Biochemist: The target is the cell division protein DivIVA from Brevibacillus: MSKKYFTPEEANELLPYVRAELSFMQEAKRTFYKLYQQREEVKKLLPVDESELFAVECRLEFMELEAKARITRLLEKGVQVKDVDIGLFDFPAMINGEEVLLCWREGESEITHYHGLHEGFQGRKKLE

The starting nanobody, numbered sequentially like the target, is: QVQLVESGGGLVQAGGSLRLSCTASGRSLSSYNLAWFRQAPGKERDRVSAISGVFGIKWYHDSVKGRFTISRDNAKNTVYLQMNSLKPEDTAVYYCAASWFPFGDSPDDDYYWGQGTQVTVSS

Computed backbone of the complex, before any changes:
């Protein structure tokens, strides 16, 4: 396989998709946490409601598998998911012959920054 | 072909601390569910703590809540267990486990397992 490199224009065109996936993941995480707590509560019952436990565990498995599939699709498009909680995504790019990462954070209307492969959000620089 | 290698076990006095590490080779553990189990002599292997793959939800057995902390560092392909306020009943072989699917309470041959590291807490 070849590594995908984005131009800023290509990465910006993908932002509506990235935003939708981020929203899904943030909501899914909240739901998953509640179900996980429900599972723990059900396991404490005497006797355990085996039907409810099975349903909750199936739902937890399904949610995690779906989330993994969505993250895989983002990776297949070349998008690096850095932090779902704060909404941080990187897009591999080449600037002046150097491999860098275009950087987007939830709340930014478009991609305006990049950083080196070993630098994080704090080291990002503005695009020209 | 995943190899999990635990380290950080040893002998410690009650009230002390240890940090266990488990590093994977052969495959990235990103998105895997990761767990620590322990087995005392004559007892079943029990789940001590877990961290879910995608969502990072942490779980602790009631006997260790407030004393143990699980964490992961995907860049180092490593999961940790920080064990504070150790008690003699924490004495066991501690095993690192990885699973694509959520862990159950009991061990499963389908999980990836480390070799184990001995933790001994003297009174």
């Amino acid at each position: 396989m070849s590594k995908k490199y984005f131009t800023p224009e290509e990465a910006n065109e993908l932002l509506p998709y990235v935003r939708a996936e981020l929203s899904f993941m943030q909501e899914a995480k909240r739901t998953f946490y509640k179900l996980y707590q429900q599972r723990e509560e059900v396991k404490k019952l005497l006797p355990v409601d085996e039907s409810e436990l099975f349903a909750v565990e199936c739902r937890l498995e399904f949610m995690e598998l779906e989330a993994k599939a969505r993250i895989t699709r983002l990776l297949e498009k070349g998008v690096q998911v850095k932090d779902v909680d704060i909404g941080l995504f990187d897009f591999p790019a080449m600037i002046n012959g150097e491999e860098v990462l275009l950087c987007w954070r939830e709340g930014e209307s478009e991609i305006t920054h990049y950083h080196g492969l070993h630098e994080g959000f704090q080291g990002r620089k503005k695009l020209e | 072909q995943v190899q999990l290698v635990e380290s950080g076990g040893g002998l410690v006095q009650a009230g002390g601390s240890l940090r266990l590490s488990c590093t994977a080779s052969g495959r990235s553990l990103s998105s895997y569910n990761l767990a620590w189990f322990r087995q005392a002599p004559g007892k079943e292997r029990d789940r001590v703590s877990a961290i879910s793959g995608v969502f990072g939800i942490k779980w602790y057995h009631d006997s260790v809540k407030g004393r143990f902390t699980i964490s992961r560092d995907n860049a180092k392909n490593t999961v940790y267990l920080q064990m504070n306020s150790l008690k003699p009943e924490d004495t066991a072989v501690y095993y690192c486990a990885a699973s694509w699917f959520p862990f159950g309470d009991s061990p499963d041959d389908d999980y990836y397992w480390g070799q184990g590291t001995q933790v001994t807490v003297s009174s």

Structural biologist: All structures and outcomes here are computed predictions, untested by experiment.

Biochemist: Binder Phe55 packs against target Ala28, Lys29, Phe32 and Ala67, and binder Ile57 against target Lys29, Phe32, Tyr33 and Tyr36. Does F55L with I57W, in CDR2, loosen the hold?

Structural biologist: Yes, the predicted hold is greatly reduced. No reliable pose emerges, so contacts can't show which substitution is responsible.

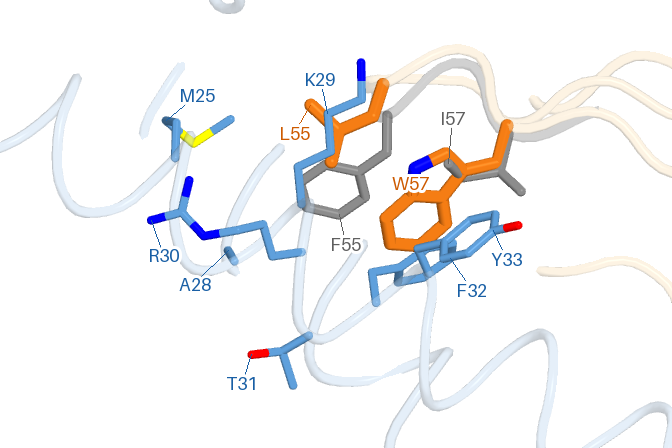
F55L and I57W overlaid on the parent pose near target Lys29 and Phe32, with old side chains gray, new ones orange and target residues blue. These views use one predicted model apiece and draw its polar contacts as dashes; only those that persist from model to model count as bonds in the text.

Biochemist: In CDR3, Phe101 has no steady partner and Phe103 grazes target Arg39. Any binding benefit from F101E with F103M?

Structural biologist: None, it's a predicted liability. Binder Met103 still grazes that arginine, but Glu101 sits near target Glu61, suggesting charge repulsion.

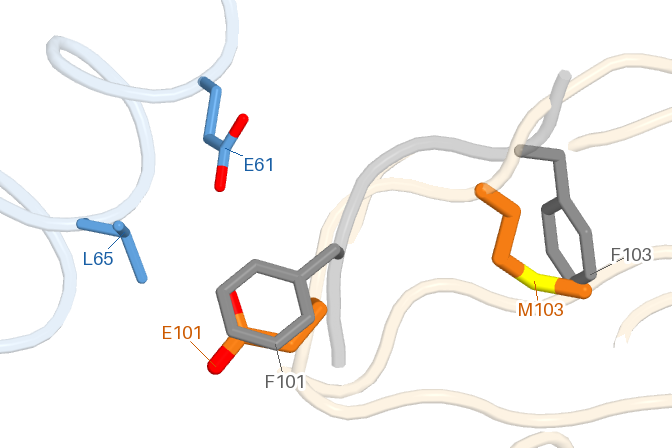
F101E and F103M with target Glu61 and Leu65.

Biochemist: Binder Gly53's backbone hydrogen-bonds to target Glu64, while binder Trp59 rests on target Tyr36 and Glu40, hydrogen-bonding to the latter. Should I prioritize G53Y with W59R?

Structural biologist: No, predicted binding falls sharply, with no dependable pose. Crowding at 53 or lost aromatic packing at 59 could be responsible.

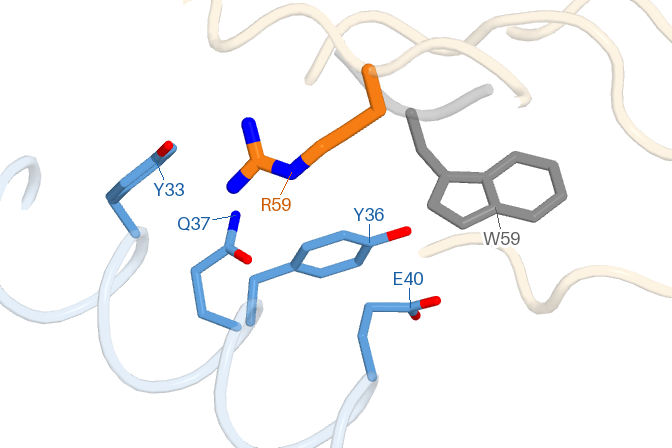
W59R with target Tyr36 and Glu40.

Biochemist: State how F55W with W59K, replacing the rings against target Phe32 and Tyr36, alters the interaction.

Structural biologist: The modelled interaction is greatly diminished, and the binder's placement is uncertain. Tryptophan may be too large, and lysine may poorly replace a flat ring.

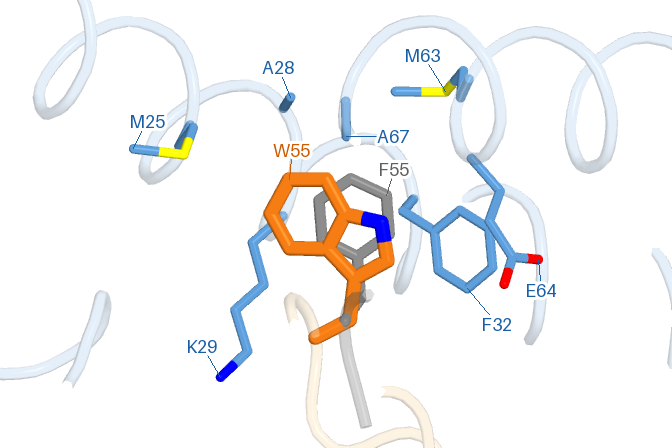
F55W with target Ala28, Phe32 and Ala67.

Biochemist: Binder Pro102 touches target Glu61, and binder Phe55 the patch around target Ala28. Is the F55S, P102R mutant a stronger binder?

Structural biologist: No, it's predicted to be far weaker, with no trustworthy pose. Serine presumably gives up hydrophobic packing, though the arginine may also contribute.

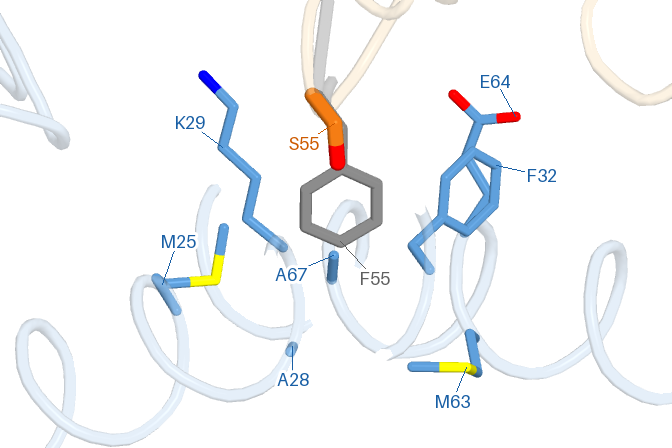
F55S overlaid on the parent pose near target Ala28 and Phe32.

Biochemist: Binder Ile57 spans target Lys29 to Tyr36, while binder Gly104 has no steady contact. Does I57L with G104N reduce the hold?

Structural biologist: Yes, the predicted hold is reduced. Binder Asn104 finds no partner, and Leu57 keeps only target Phe32 and Tyr33. Leucine's different branching may fit less well.

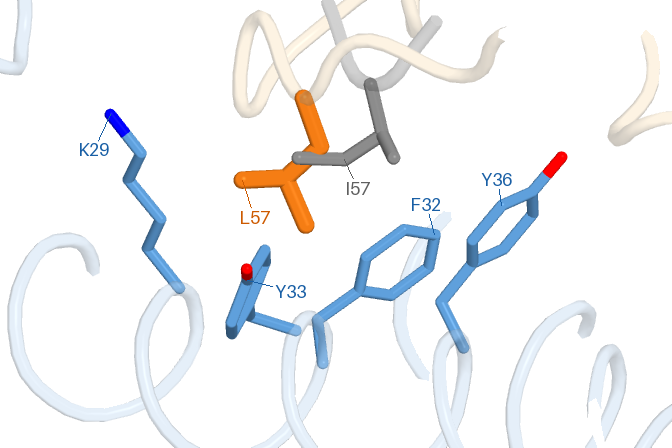
I57L with target Lys29, Phe32, Tyr33 and Tyr36.

Biochemist: Binder Ser52, in CDR2, touches target Phe32, and binder Phe103 skims target Arg39. Any benefit from S52T with F103K?

Structural biologist: Yes, a predicted benefit, and both enter the parent sequence. Binder Thr52 reaches target Tyr36 as well as Phe32, plausibly through its extra methyl. Binder Lys103's backbone hydrogen-bonds to target Arg39. Either could explain the gain.

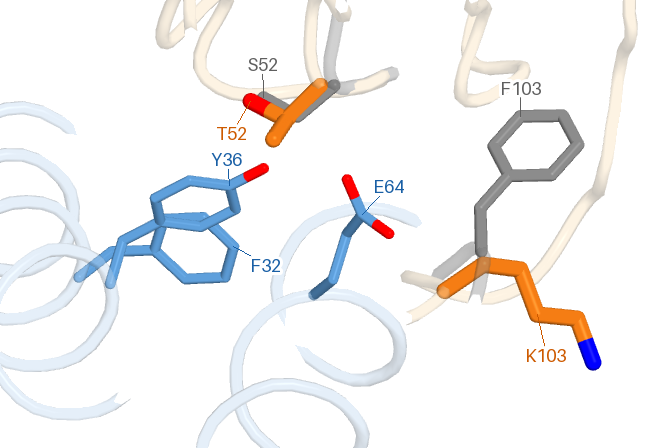
S52T and F103K with target Phe32, Tyr36 and Glu64.

Biochemist: Binder Gly53 bonds to target Glu64, and binder Gly104 now brushes target Arg39 and Lys43. Should I prioritize G53H with G104T?

Structural biologist: No, predicted binding falls. The histidine meets target Lys68 and the threonine target Lys43, but binder positions 31, 53 and 54 lose backbone hydrogen bonds. Bulk at 53 may displace the loop.

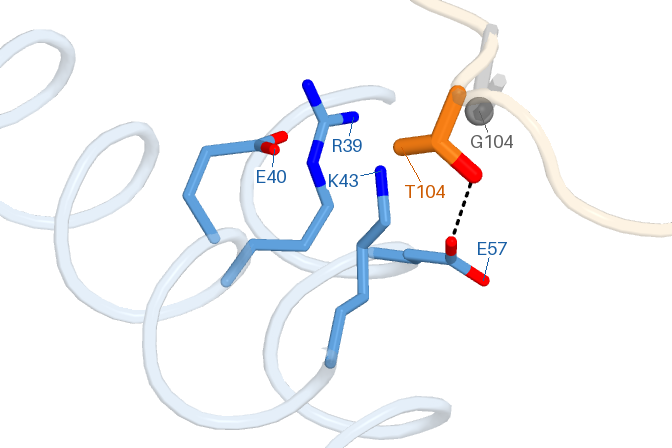
G104T with target Arg39 and Lys43.

Biochemist: Binder Pro102 lies against target Glu61 and Glu64, the latter bonded to binder Gly53. State how G53A with P102V alters the interaction.

Structural biologist: The predicted interaction is enhanced, and both join the parent sequence. Binder Ala53 keeps its backbone bond. Binder Val102 adds packing against target Phe32, Tyr36 and Leu60, plus a backbone hydrogen bond to Glu61. Valine offers a branched hydrophobic side chain and the backbone NH that proline lacks, which may help, although its effect isn't isolated.

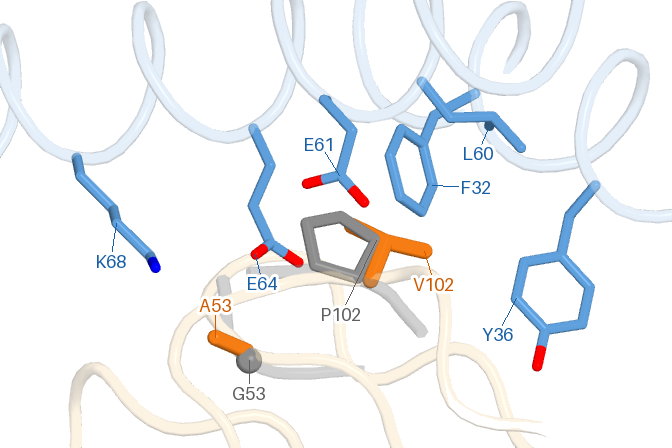
G53A and P102V with target Phe32, Tyr36, Leu60 and Glu64.

Biochemist: Binder Phe101 now touches target Glu61, beside binder Val102 in its hydrophobic patch. Is the F101P, V102I mutant stronger?

Structural biologist: No, it's predicted to be weaker. Binder Ile102 keeps the patch but loses target Glu61, and two backbone bonds to target Lys68 disappear. The proline still touches target Glu61 but may constrain the loop unfavorably.

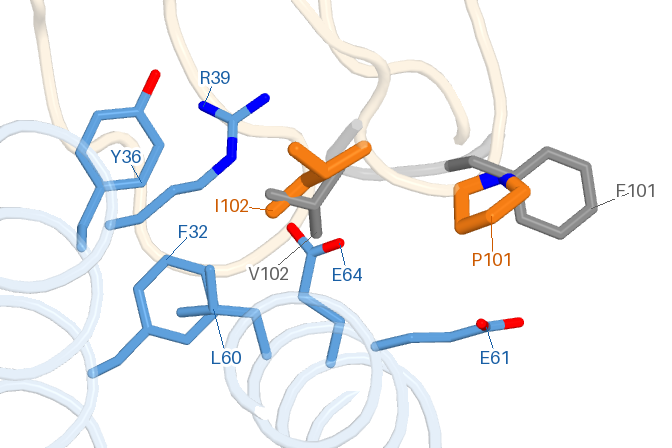
F101P and V102I with target Phe32, Leu60 and Glu61.

Biochemist: Binder Val102 occupies that patch, and Asp105 forms salt bridges with target Arg39 and Lys43. Does V102G with D105N reduce the hold?

Structural biologist: Yes, the computed hold weakens. Binder Gly102 only skims target Glu61 and Leu65, and binder Asn105 has no steady partner. Lost packing and lost charge pairing could both matter.

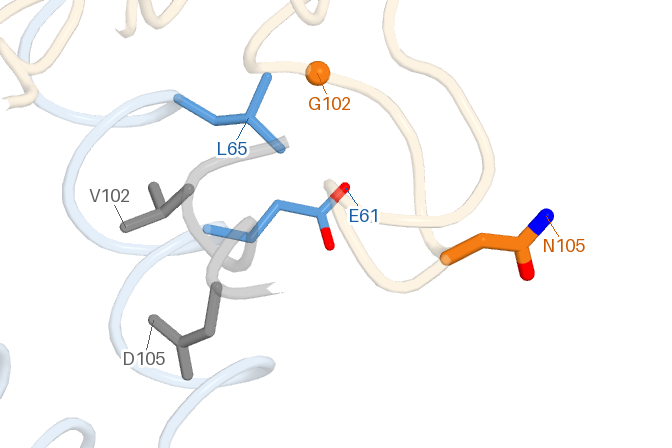
V102G and D105N near target Glu61 and Leu65, with the parent overlaid on the new pose.

Biochemist: In CDR1, Ser31's backbone hydrogen-bonds to target Lys68, and binder Asn33 bonds to target Glu64. Any benefit from S31R with N33K?

Structural biologist: No predicted benefit or harm, so the parent sequence stays. The arginine keeps the backbone bond and adds a hydrogen bond to target Thr72, while the lysine lacks a partner. Gain and loss may cancel.

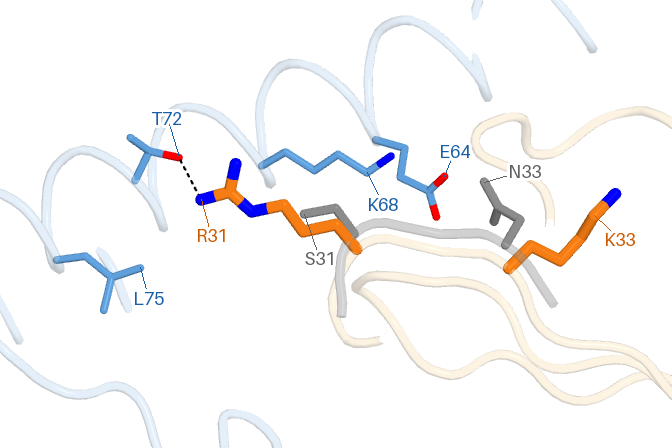
S31R and N33K with target Glu64, Lys68 and Thr72.

Biochemist: Binder Ile57 and Val102 both contact target Phe32 and Tyr36. Should I prioritize I57V with V102F?

Structural biologist: No particular reason; predicted binding is about unchanged, and neither is kept. Binder Phe102 additionally reaches target Arg39 and Glu57, perhaps offsetting binder Val57's loss of target Lys29 and binder Ala53's lost backbone bond.

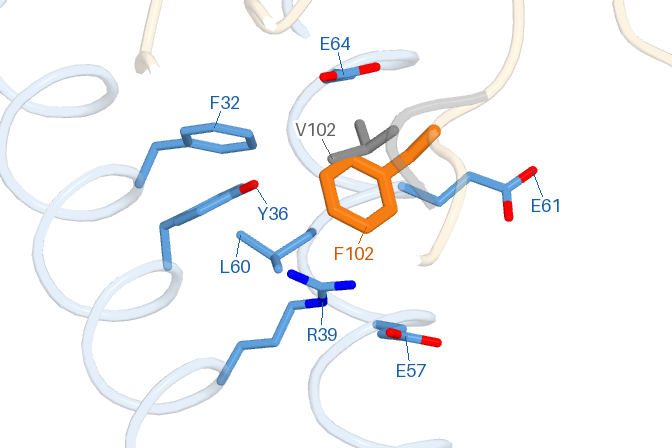
V102F with target Tyr36, Arg39, Glu57 and Leu60.

Biochemist: Binder Ala53 bonds to target Glu64, and binder Lys103 now contacts target Glu57 and Glu61. State how A53H with K103R alters the interaction.

Structural biologist: The predicted interaction is greatly diminished. The arginine forms a salt bridge with target Glu61, but the histidine trades the backbone bond for contact with target Lys68, and binder Asp105 loses its bridge to target Arg39. Again, position 53 seems short of room.

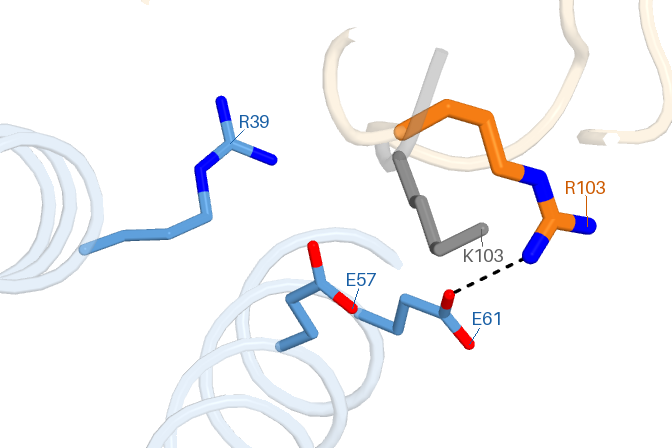
K103R with target Arg39, Glu57 and Glu61.

Biochemist: Binder Thr52 touches target Phe32 and Tyr36, and binder Asp105 pairs with target Arg39 and Lys43. Is the T52I, D105R mutant stronger?

Structural biologist: No, it's predicted to bind about as well, and isn't carried forward. The isoleucine keeps both aromatic contacts, while the arginine bridges to target Glu50 and lies against Leu53 and Glu57. New partners may compensate for the old.

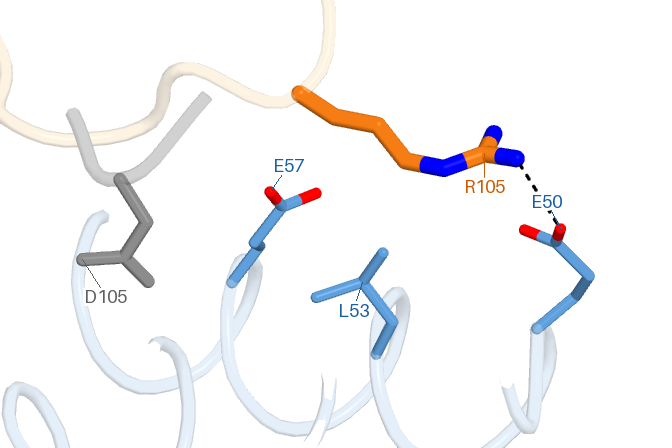
D105R near target Glu50, Leu53 and Glu57, with the parent overlaid on the new pose.

Biochemist: Does F55I with D105E, changing the ring against target Phe32 and the acid paired with target Arg39 and Lys43, reduce the hold?

Structural biologist: Yes, the predicted hold drops steeply, leaving no reliable pose. Glutamate preserves the charge, so the missing ring is the likelier cause.

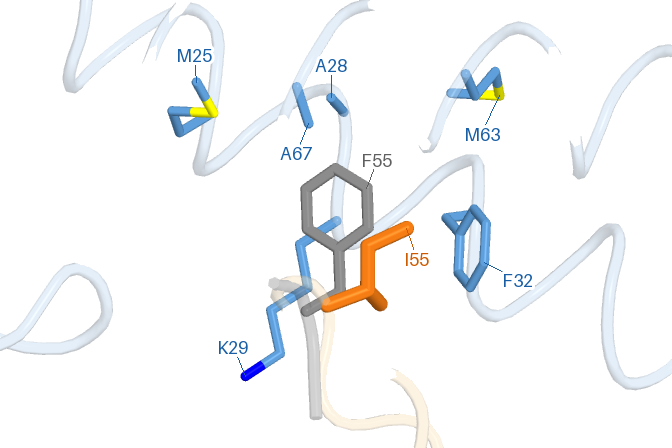
F55I overlaid on the parent pose near target Ala28, Phe32 and Ala67.

Biochemist: Binder Ala53 bonds to target Glu64, and binder Ile57 lies along the helix carrying target Tyr33. Any benefit from A53L with I57L?

Structural biologist: None, it's a large predicted liability, with no credible pose to inspect. Bulk at 53 and leucine at 57 both appeared in earlier setbacks, so both are suspect.

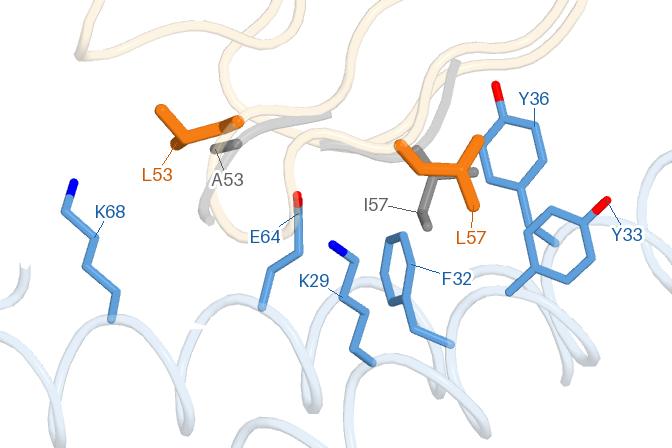
A53L and I57L with target Phe32, Tyr33, Glu64 and Lys68.

Biochemist: Binder Phe55 sits against target Ala28 and Ala67, and binder Asp105 has its two salt bridges. Should I prioritize F55Y with D105T?

Structural biologist: No, expected binding falls sharply, and the pose is unresolved. Tyrosine's hydroxyl may not suit that nonpolar site, and threonine removes the charge.

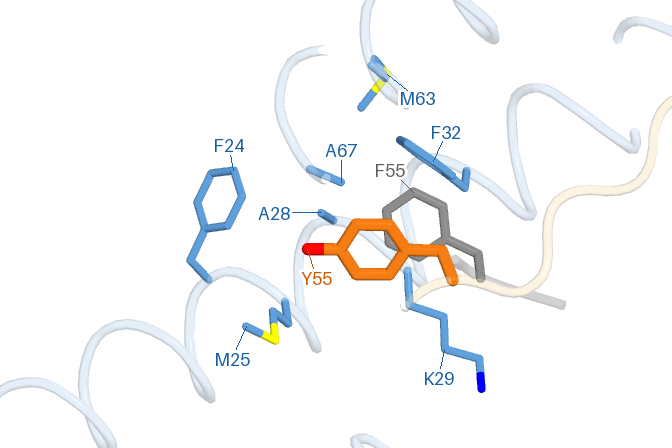
F55Y with target Ala28, Phe32, Met63 and Ala67.

Biochemist: Which design comes out best overall?

Structural biologist: The one carrying S52T, G53A, P102V and F103K, predicted to be far better than the start, with a confidently modelled interface: QVQLVESGGGLVQAGGSLRLSCTASGRSLSSYNLAWFRQAPGKERDRVSAITAVFGIKWYHDSVKGRFTISRDNAKNTVYLQMNSLKPEDTAVYYCAASWFVKGDSPDDDYYWGQGTQVTVSS

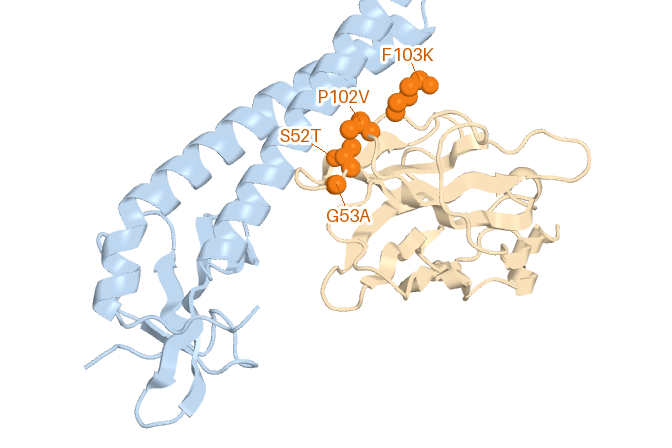
The final complex, with the target pale blue, the binder pale orange and substituted side chains as orange spheres.

Biochemist: What does this target want from a binder?

Structural biologist: The predictions favor hydrophobic packing from CDR2 and CDR3 onto the target's helices around Phe32, Tyr36 and Leu60, with backbone hydrogen bonds to target Glu61, Glu64 and Lys68. Every mutant pairs two substitutions, so preferences at single positions are inferences.

On the binder, they favor phenylalanine at 55, where every mutant with a replacement loses a reliable pose, along with a small residue at 53, beta-branched isoleucine or valine at 57, and tryptophan at 59. Threonine at 52, valine at 102 and lysine at 103 accompany the gains, and phenylalanine at 102 appears tolerated. Position 105 seems to suit a side chain that finds a salt bridge, whether aspartate or arginine.

They argue against bulk at 53, leucine or tryptophan at 57, positive charge at 59, glutamate or proline at 101, and glycine at 102.